The nanobody covered a surface formed by the target's C-terminal helix, a few neighbouring strands and a loop near the N-terminus. The target was an Actinomycetes protein containing an AraC-type arabinose-binding/dimerisation domain. All structures and binding effects here were computed, and none was measured.

Target sequence: MARISPDTPELVDEGIVEVRTAELGGYTVDFLTIKQQFDMSDMLRGLPGDQCHCPHWGVVTRGAMTVRYADHEETARTGDVYYMPPGHVPAFEVGTQLIMFSPTEDVQATDEAIKRNLAALQGA

Starting nanobody: QVQLQESGGGLVQAGGSLRLSCAGSGRTLSNAYVAWFRQAPGKEREFVSSIIDSDGDTVYRDSVKGRFTIARDNAANAVYLQMNSLKPEDTAVYYCAAGGRYSPGFYWGQGTQVTVSS

Predicted complex (target, then binder):
Amino acid sequence: MARISPDTPELVDEGIVEVRTAELGGYTVDFLTIKQQFDMSDMLRGLPGDQCHCPHWGVVTRGAMTVRYADHEETARTGDVYYMPPGHVPAFEVGTQLIMFSPTEDVQATDEAIKRNLAALQGA
Amino acid sequence: QVQLQESGGGLVQAGGSLRLSCAGSGRTLSNAYVAWFRQAPGKEREFVSSIIDSDGDTVYRDSVKGRFTIARDNAANAVYLQMNSLKPEDTAVYYCAAGGRYSPGFYWGQGTQVTVSS
């Protein structure tokens, strides 16, 4: 058995969010603490449908996350276990804490695409 | 609090070289998307180069490809831009920008001036 405690991975302070990240069995595990309300819309601009296509599994340990899809929204709250299929745009309430599992190869490819699109838009 | 500090700018003659450095505080750069942008007076800010993640995948604007090299130094928590064969059109304020997995945008440094005289 391998396990990760939520305060063991290195803390990365992104300003509006704090992240601790570790690898577990081919999955990237992110422990998020939301410091300010935000959504992922600007980061996802330029991807297919302006959406994230990396699948995510996880649990909301505090607060709430609202996920927009092409034709509806769903909200996960404290204690909910969730699955985000491809084609989503998450938004987070302030004070939310959650754990997110993503296949490592898929999340790395998605992060690369997001940041390259943002850089291209700011450099154009 | 995340802060980025650029250094290594200065005055150099055409054909010369400079090495810019982007040092991070309050954040590890080793797992961040880091990019260099530049802005000449009266012009819009433009993308120069980027490096993402531990795989070292790099991107360059066409006009600097083959002359500039971006590299990560995880031990120093820094990203470098080696600028060779400098031309007067490379004159600008160079900015370092960083974004993490969940950043809604970039954190920006204050910039370092590069001046290339003919």

Numbering runs sequentially along each chain, without an antibody scheme. Substitutions are always in the binder, and each variant was built on and compared with the running best.

## Variant 1: CDR1 and CDR3

Tyr33Lys, Tyr102Asn and Ser103Gly came together. Tyr33 and the backbone of Ser103 had contacted target Lys115, while Tyr102 lay against target Val19, Asp30, Leu32 and Met100 and hydrogen-bonded to Asp30. The variant was predicted to bind worse. It had no reliable pose, but lost aromatic packing and a lysine facing another lysine were both plausible causes.

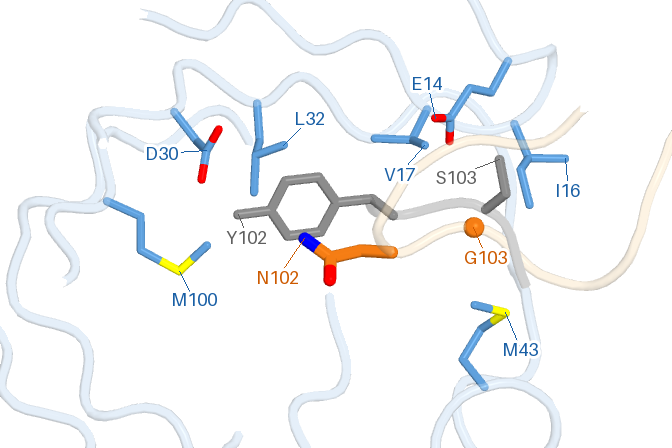
Tyr102Asn and Ser103Gly near target Asp30, Leu32 and Met100, with old side chains gray, new ones orange and target residues blue. Throughout, dashed lines are the polar contacts of just the one model drawn; the description keeps to bonds found in a majority of the models.

## Variant 2: CDR2 and CDR3

This variant combined Ile52Tyr, Asp57Ser and Gly99Ala. Ile52 had rested on target Asp111 and Glu112, Asp57 sat near the like-charged Glu112, and Gly99 grazed target Glu14 and Lys115. Predicted binding was much stronger, making this the running best.

Tyr52 extended to target Gln108 and hydrogen-bonded to Asp111, Ser57 lightly touched Glu112, and Ala99 packed against Lys115. Framework Arg45 gained hydrogen bonds to target Gln122 and Ala124. Reduced repulsion and a closer fit along the helix may both have helped, though no substitution was isolated.

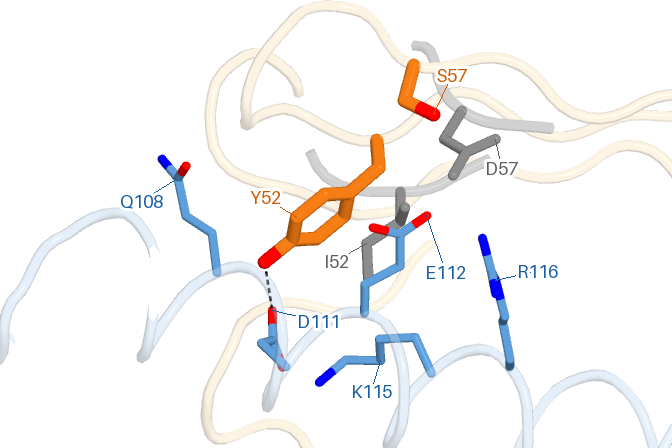
Ile52Tyr and Asp57Ser beside target Gln108, Asp111 and Glu112.

## Variant 3: position 105

Gly105Glu replaced a CDR3 glycine that only brushed target Leu118. The result was a large predicted loss. Glu105 hardly reached target Gln122, and despite some new packing elsewhere, binder Arg27 lost its salt bridge to target Glu14 and binder Phe37 left Gln122. The loop may have needed glycine's small size or backbone freedom.

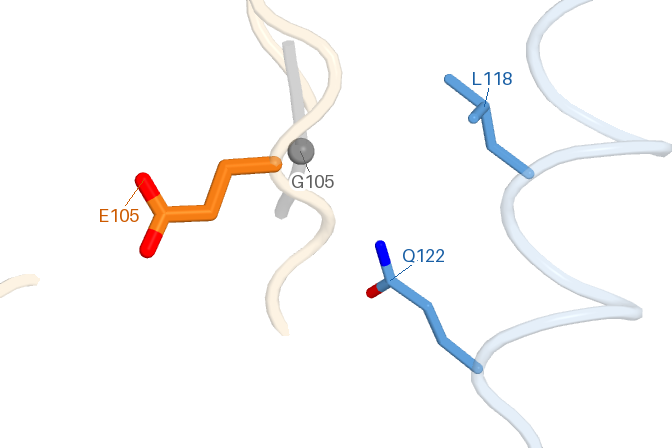
Gly105Glu near target Leu118 and Gln122.

## Variant 4: CDR1 and CDR3

Tyr33Thr, Arg101Thr and Pro104Leu were tried together. Tyr33 had covered target Lys115 and Ala119. Arg101 formed a salt bridge with target Asp30 and contacted Thr21, Asp111 and Lys115, while Pro104 skimmed target Glu14 and Met43.

The variant was predicted to bind far worse, and no dependable pose emerged. Threonine could not replace arginine's reach or charge, but losing the tyrosine ring or proline's rigidity might have mattered as much.

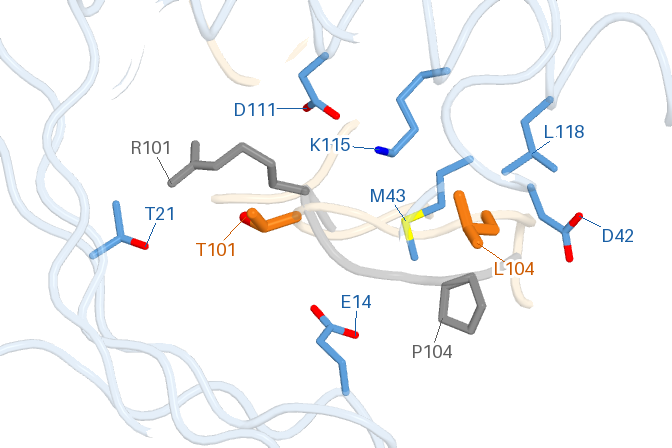
Arg101Thr and Pro104Leu, laid onto the earlier pose, near target Thr21, Met43 and Asp111.

## Variant 5: position 107

Tyr107Thr shortened a CDR3 residue with only glancing contact to target Asp13 and Glu14. It was predicted to weaken binding greatly. Thr107 made no lasting contact, binder Arg101 lost its hold on target Asp111 and Lys115, and the backbone of binder residues 101 and 102 bonded to Glu14. The tyrosine's own contacts did not explain so large an effect; perhaps it supported the loop's shape.

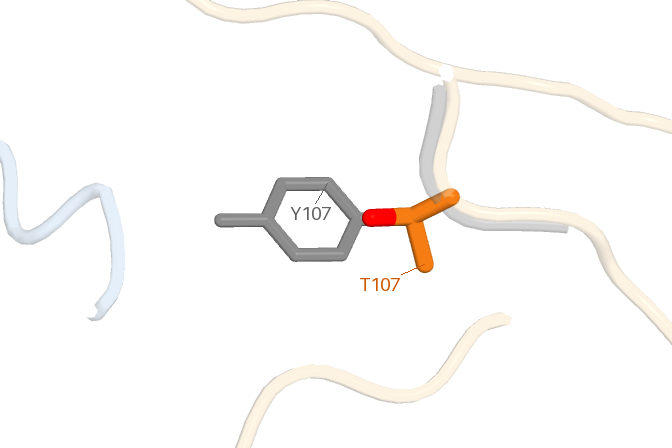
Tyr107Thr, with the old binder laid onto the new pose and no target residue close enough to draw.

## Variant 6: position 102

Tyr102Phe removed the hydroxyl from a ring that lay on target Val17, Val19, Asp30 and Leu32 and hydrogen-bonded to Asp30. Predicted binding was about the same, and Tyr102 stayed. Phenylalanine kept the three hydrophobic partners but lost Asp30, suggesting that the ring mattered more than the hydrogen bond.

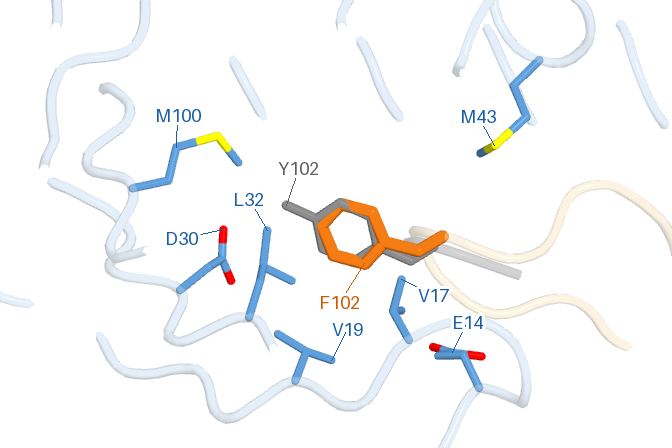
Tyr102Phe among target Val17, Val19, Asp30 and Leu32.

## Variant 7: position 106

Phe106Leu changed a CDR3 ring lying across target Leu118, Ala119 and Gln122. This brought a predicted loss. Leucine no longer reached Ala119, binder Tyr52 lost target Asp111, and binder Arg101 lost its backbone bond to target Lys115. The broader ring probably seated the binder better on the helix.

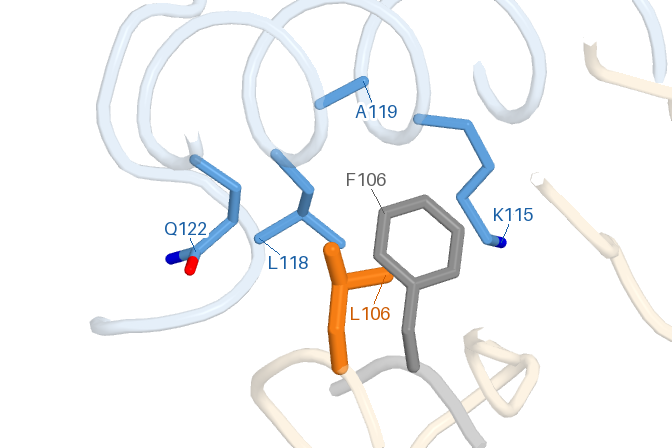
Phe106Leu against target Leu118, Ala119 and Gln122.

## Variant 8: CDR2 and CDR3

Tyr52Ile, Ser54Asp and Ala99Val came as a set. Tyr52 had contacted target Gln108, Asp111 and Glu112, Ser54 rested on Gln108, and Ala99 on target Lys115. Predicted binding was much weaker.

The pose shifted, putting Ile52 on target Arg116 and Ala119 and Asp54 beside Glu112, while Val99 barely met target Met43 and Leu118. Charge repulsion at 54 and crowding at 99 were possible causes, inseparable from the change at 52.

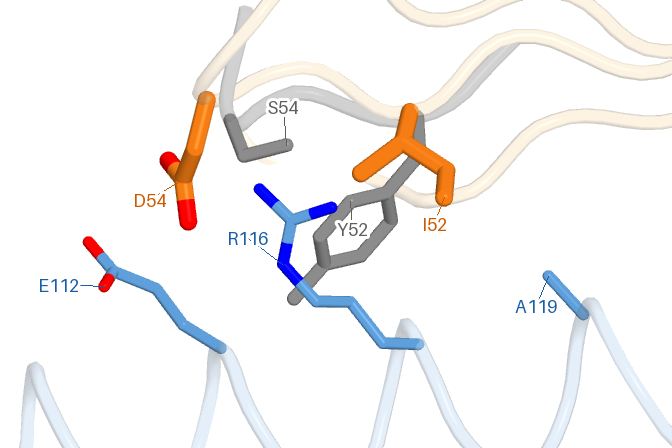
Tyr52Ile and Ser54Asp near target Glu112, Arg116 and Ala119, with the old binder laid onto the new pose.

## Variant 9: position 52

Tyr52Asn removed the ring that covered target Gln108, Asp111 and Glu112, along with its hydrogen bond to Asp111. Predicted binding hardly changed, and Tyr52 remained. Asn52 only grazed Glu112, so the tyrosine's contacts appeared dispensable and were unlikely to explain variant 2 alone.

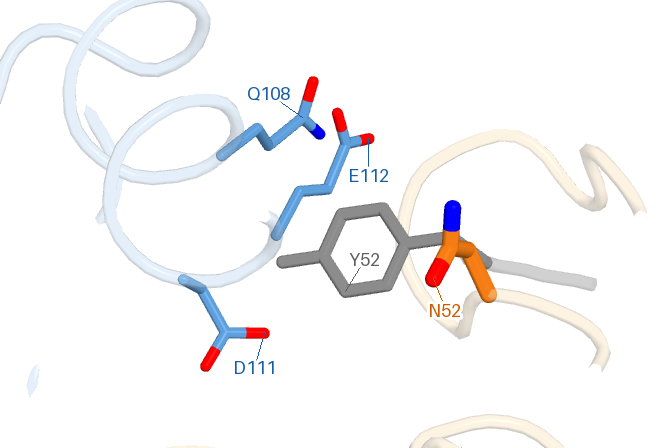
Tyr52Asn beside target Gln108, Asp111 and Glu112.

## Variant 10: position 55

Asp55Ser altered a CDR2 residue with no steady contact in the running best, although it had been near target Glu112 at the start. The variant was predicted to bind better and became the running best. Ser55 hydrogen-bonded to Glu112. Removing a negative charge beside the helix's acidic patch was a likely reason, with the new bond a possible extra.

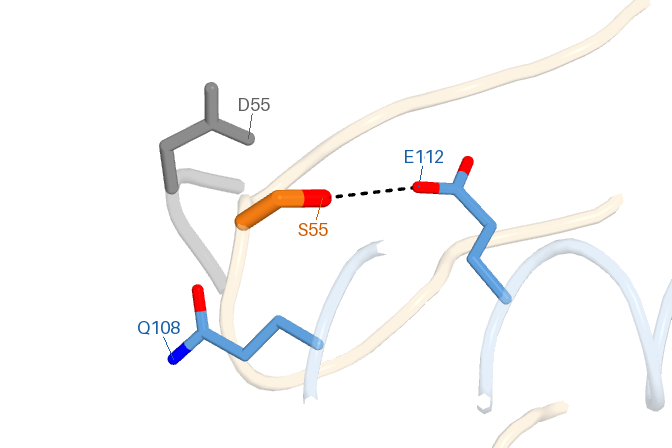
Asp55Ser near target Gln108 and Glu112.

## Variant 11: CDR2

This variant carried Tyr52Trp, Ser55Gly and Ser57Thr. Tyr52 had hydrogen-bonded to target Asp111 and the backbone of Gln108, and both serines to target Glu112. Together they were predicted to weaken binding.

Trp52 lay on target Asp111 and Lys115, Gly55 made no steady contact, and Thr57 brushed target Glu112 and Arg116. All those hydrogen bonds disappeared, though tryptophan's bulk or a looser loop could equally have been responsible.

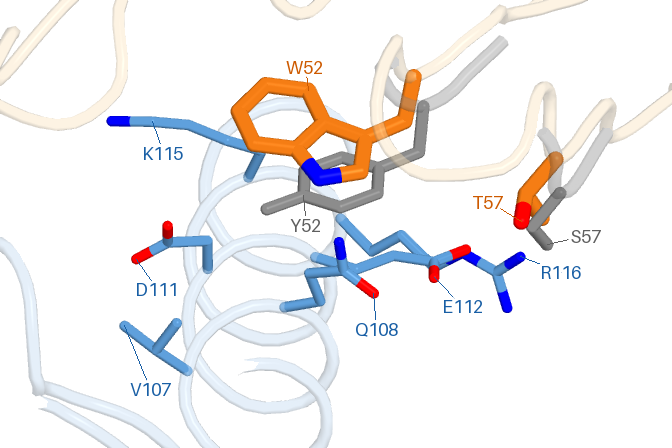
Tyr52Trp and Ser57Thr near target Asp111, Glu112, Lys115 and Arg116.

## Variant 12: all three CDRs

Tyr33Leu, Ser54Tyr and Phe106Leu were combined. Tyr33 had lain on target Lys115 and Ala119, Ser54 skimmed target Gln108, and Phe106 covered target Leu118, Ala119 and Gln122. A large predicted loss followed.

Tyr54 packed on Gln108, Leu33 contacted Lys115 and target Arg116, and Leu106 kept only Gln122. Phe106Leu had already produced a predicted loss alone, and taking a second ring off Ala119 may have compounded it.

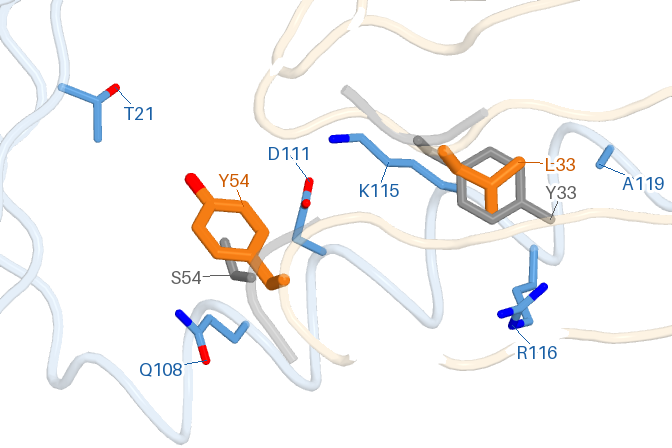
Tyr33Leu and Ser54Tyr near target Gln108, Lys115, Arg116 and Ala119.

## Variant 13: CDR3

Ala99Ile, Arg101Val and Gly105Ile introduced branched hydrophobic side chains. Ala99 had touched target Lys115, Arg101 paired with target Asp30 and contacted Asp111 and Lys115, and Gly105 grazed target Leu118. The variant was predicted to bind much worse.

In a shifted pose, Ile99 covered target Lys115, Leu118 and Ala119, Val101 moved to target Val12, Asp13 and Val19, and Ile105 touched little. The new packing apparently could not offset the lost salt bridge or a distorted loop.

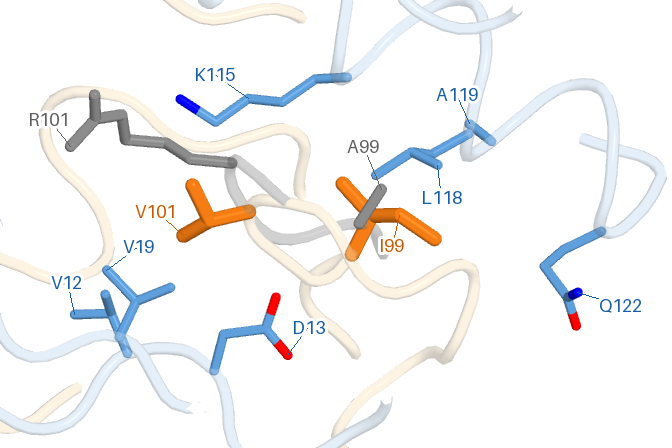
Arg101Val and Ala99Ile near target Val12, Asp13, Val19, Lys115 and Leu118.

## Variant 14: position 30

Ser30Arg lengthened a CDR1 residue that had no regular target contact. There was no clear predicted gain or loss, so Ser30 stayed. Arg30 did form a salt bridge with target Glu10, but such pairs at an interface's edge often contribute little because water competes for both charges.

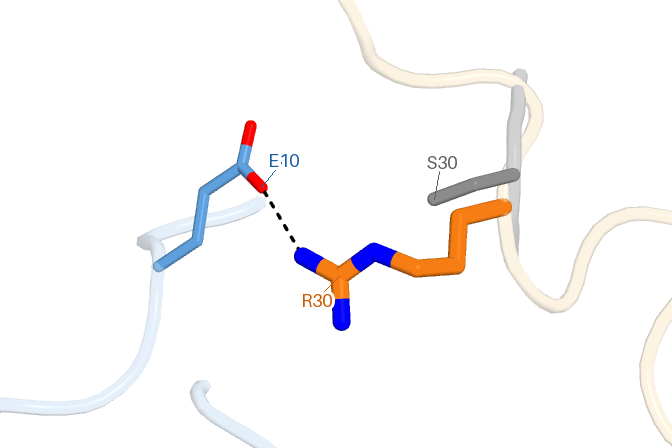
Ser30Arg with target Glu10.

## Variant 15: position 53

Asp53Trp replaced a CDR2 residue that did not engage the target. Predicted binding stayed level, and the substitution was not kept. Trp53 found no partner either. Unlike Asp55, this aspartate was probably too far from the acidic patch for its charge to matter.

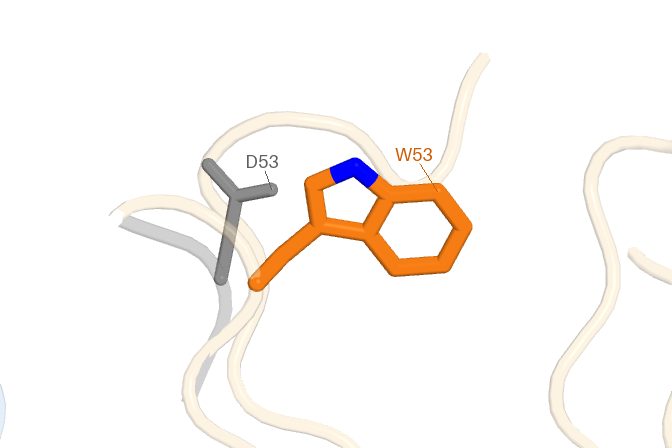
Asp53Trp, with no target residue close enough to draw.

## Variant 16: position 54

Ser54Ala removed the hydroxyl from a residue just touching target Gln108. The variant was predicted to bind about as well and was not carried forward. Ala54 packed against Gln108 while a few contacts elsewhere came and went, suggesting that either small, neutral residue fitted.

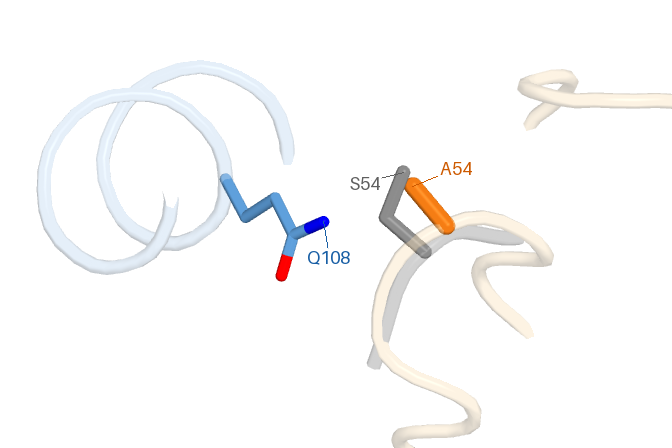
Ser54Ala beside target Gln108.

## Variant 17: CDR3

Tyr102Arg, Pro104Thr and Phe106Met were made together. Tyr102 had lain on target Val17, Val19 and Leu32 and bonded to Asp30. Pro104 sat on target Ile16 and Met43, and Phe106 on target Leu118, Ala119 and Gln122.

Predicted binding was far weaker, with no trustworthy pose. A charge on the hydrophobic strand patch and the loss of shape-defining rings were plausible reasons, but could not be separated.

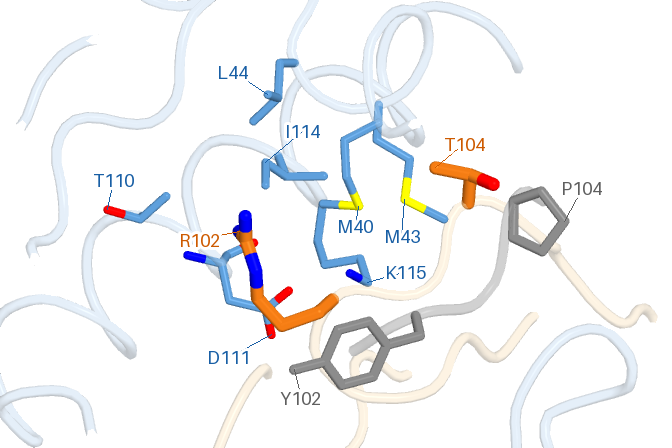
Tyr102Arg and Pro104Thr, laid onto the earlier pose, near target Met40, Met43, Asp111 and Ile114.

## Variant 18: CDR2

Tyr52Phe, Asp53Trp and Ser55Thr were combined. Tyr52 had hydrogen-bonded to target Gln108 and Asp111, Asp53 had no steady partner, and Ser55 bonded to target Glu112. Predicted binding was essentially unchanged, so the running best stood.

Phe52 rested on target Glu112 and Lys115, Thr55 on Gln108, and Trp53 remained unengaged. Binder Ser57 also lost its bond to Glu112. This suggested that neutrality at 55 and 57 mattered more than particular hydrogen bonds.

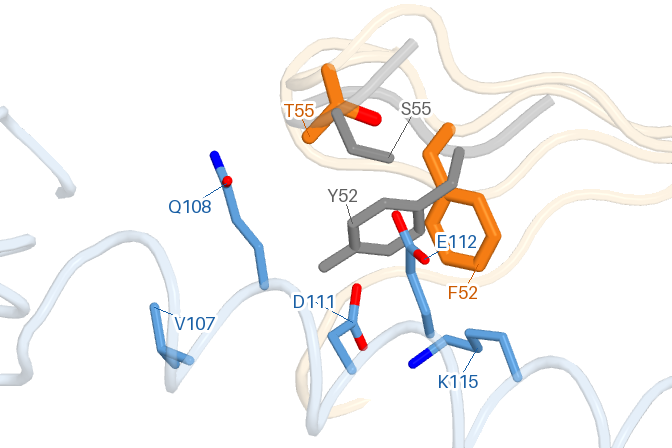
Tyr52Phe and Ser55Thr near target Gln108, Glu112 and Lys115.

## The overall best

Variant 10 was the overall best, carrying Ile52Tyr, Asp55Ser, Asp57Ser and Gly99Ala. It was predicted to bind far better than the start, with a confidently modelled interface.

Final nanobody: QVQLQESGGGLVQAGGSLRLSCAGSGRTLSNAYVAWFRQAPGKEREFVSSIYDSSGSTVYRDSVKGRFTIARDNAANAVYLQMNSLKPEDTAVYYCAAAGRYSPGFYWGQGTQVTVSS

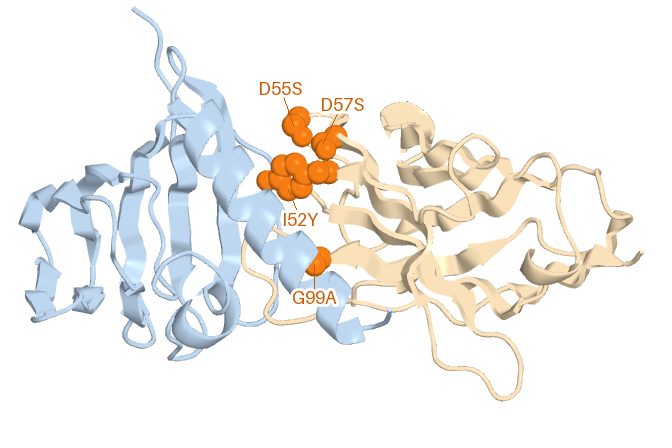
The final complex, with the target pale blue, the binder pale orange and side chains that differ from the start as orange spheres.

## What the predictions favored

The predictions favored an interface centered on CDR3: an aromatic ring at binder position 102 for target Val17, Val19 and Leu32, and Phe106 for target Leu118 and Ala119. They also favored keeping binder Gly105 and Tyr107, probably for loop shape. Binder Tyr33 on the helix, Arg101 paired with target Asp30, Pro104 on target Ile16 and Met43, and a small residue at 99 looked worth preserving, though these were only changed in combinations.

Facing target Asp111 and Glu112, the predictions favored small, neutral residues at binder positions 55 and 57, while position 52 accepted tyrosine, asparagine or phenylalanine. Changes at binder positions 30 and 53 offered no predicted gain. The things to avoid were acidic side chains near target Glu112, added bulk at binder positions 99 and 105, and replacing CDR3's aromatic rings with non-aromatic side chains.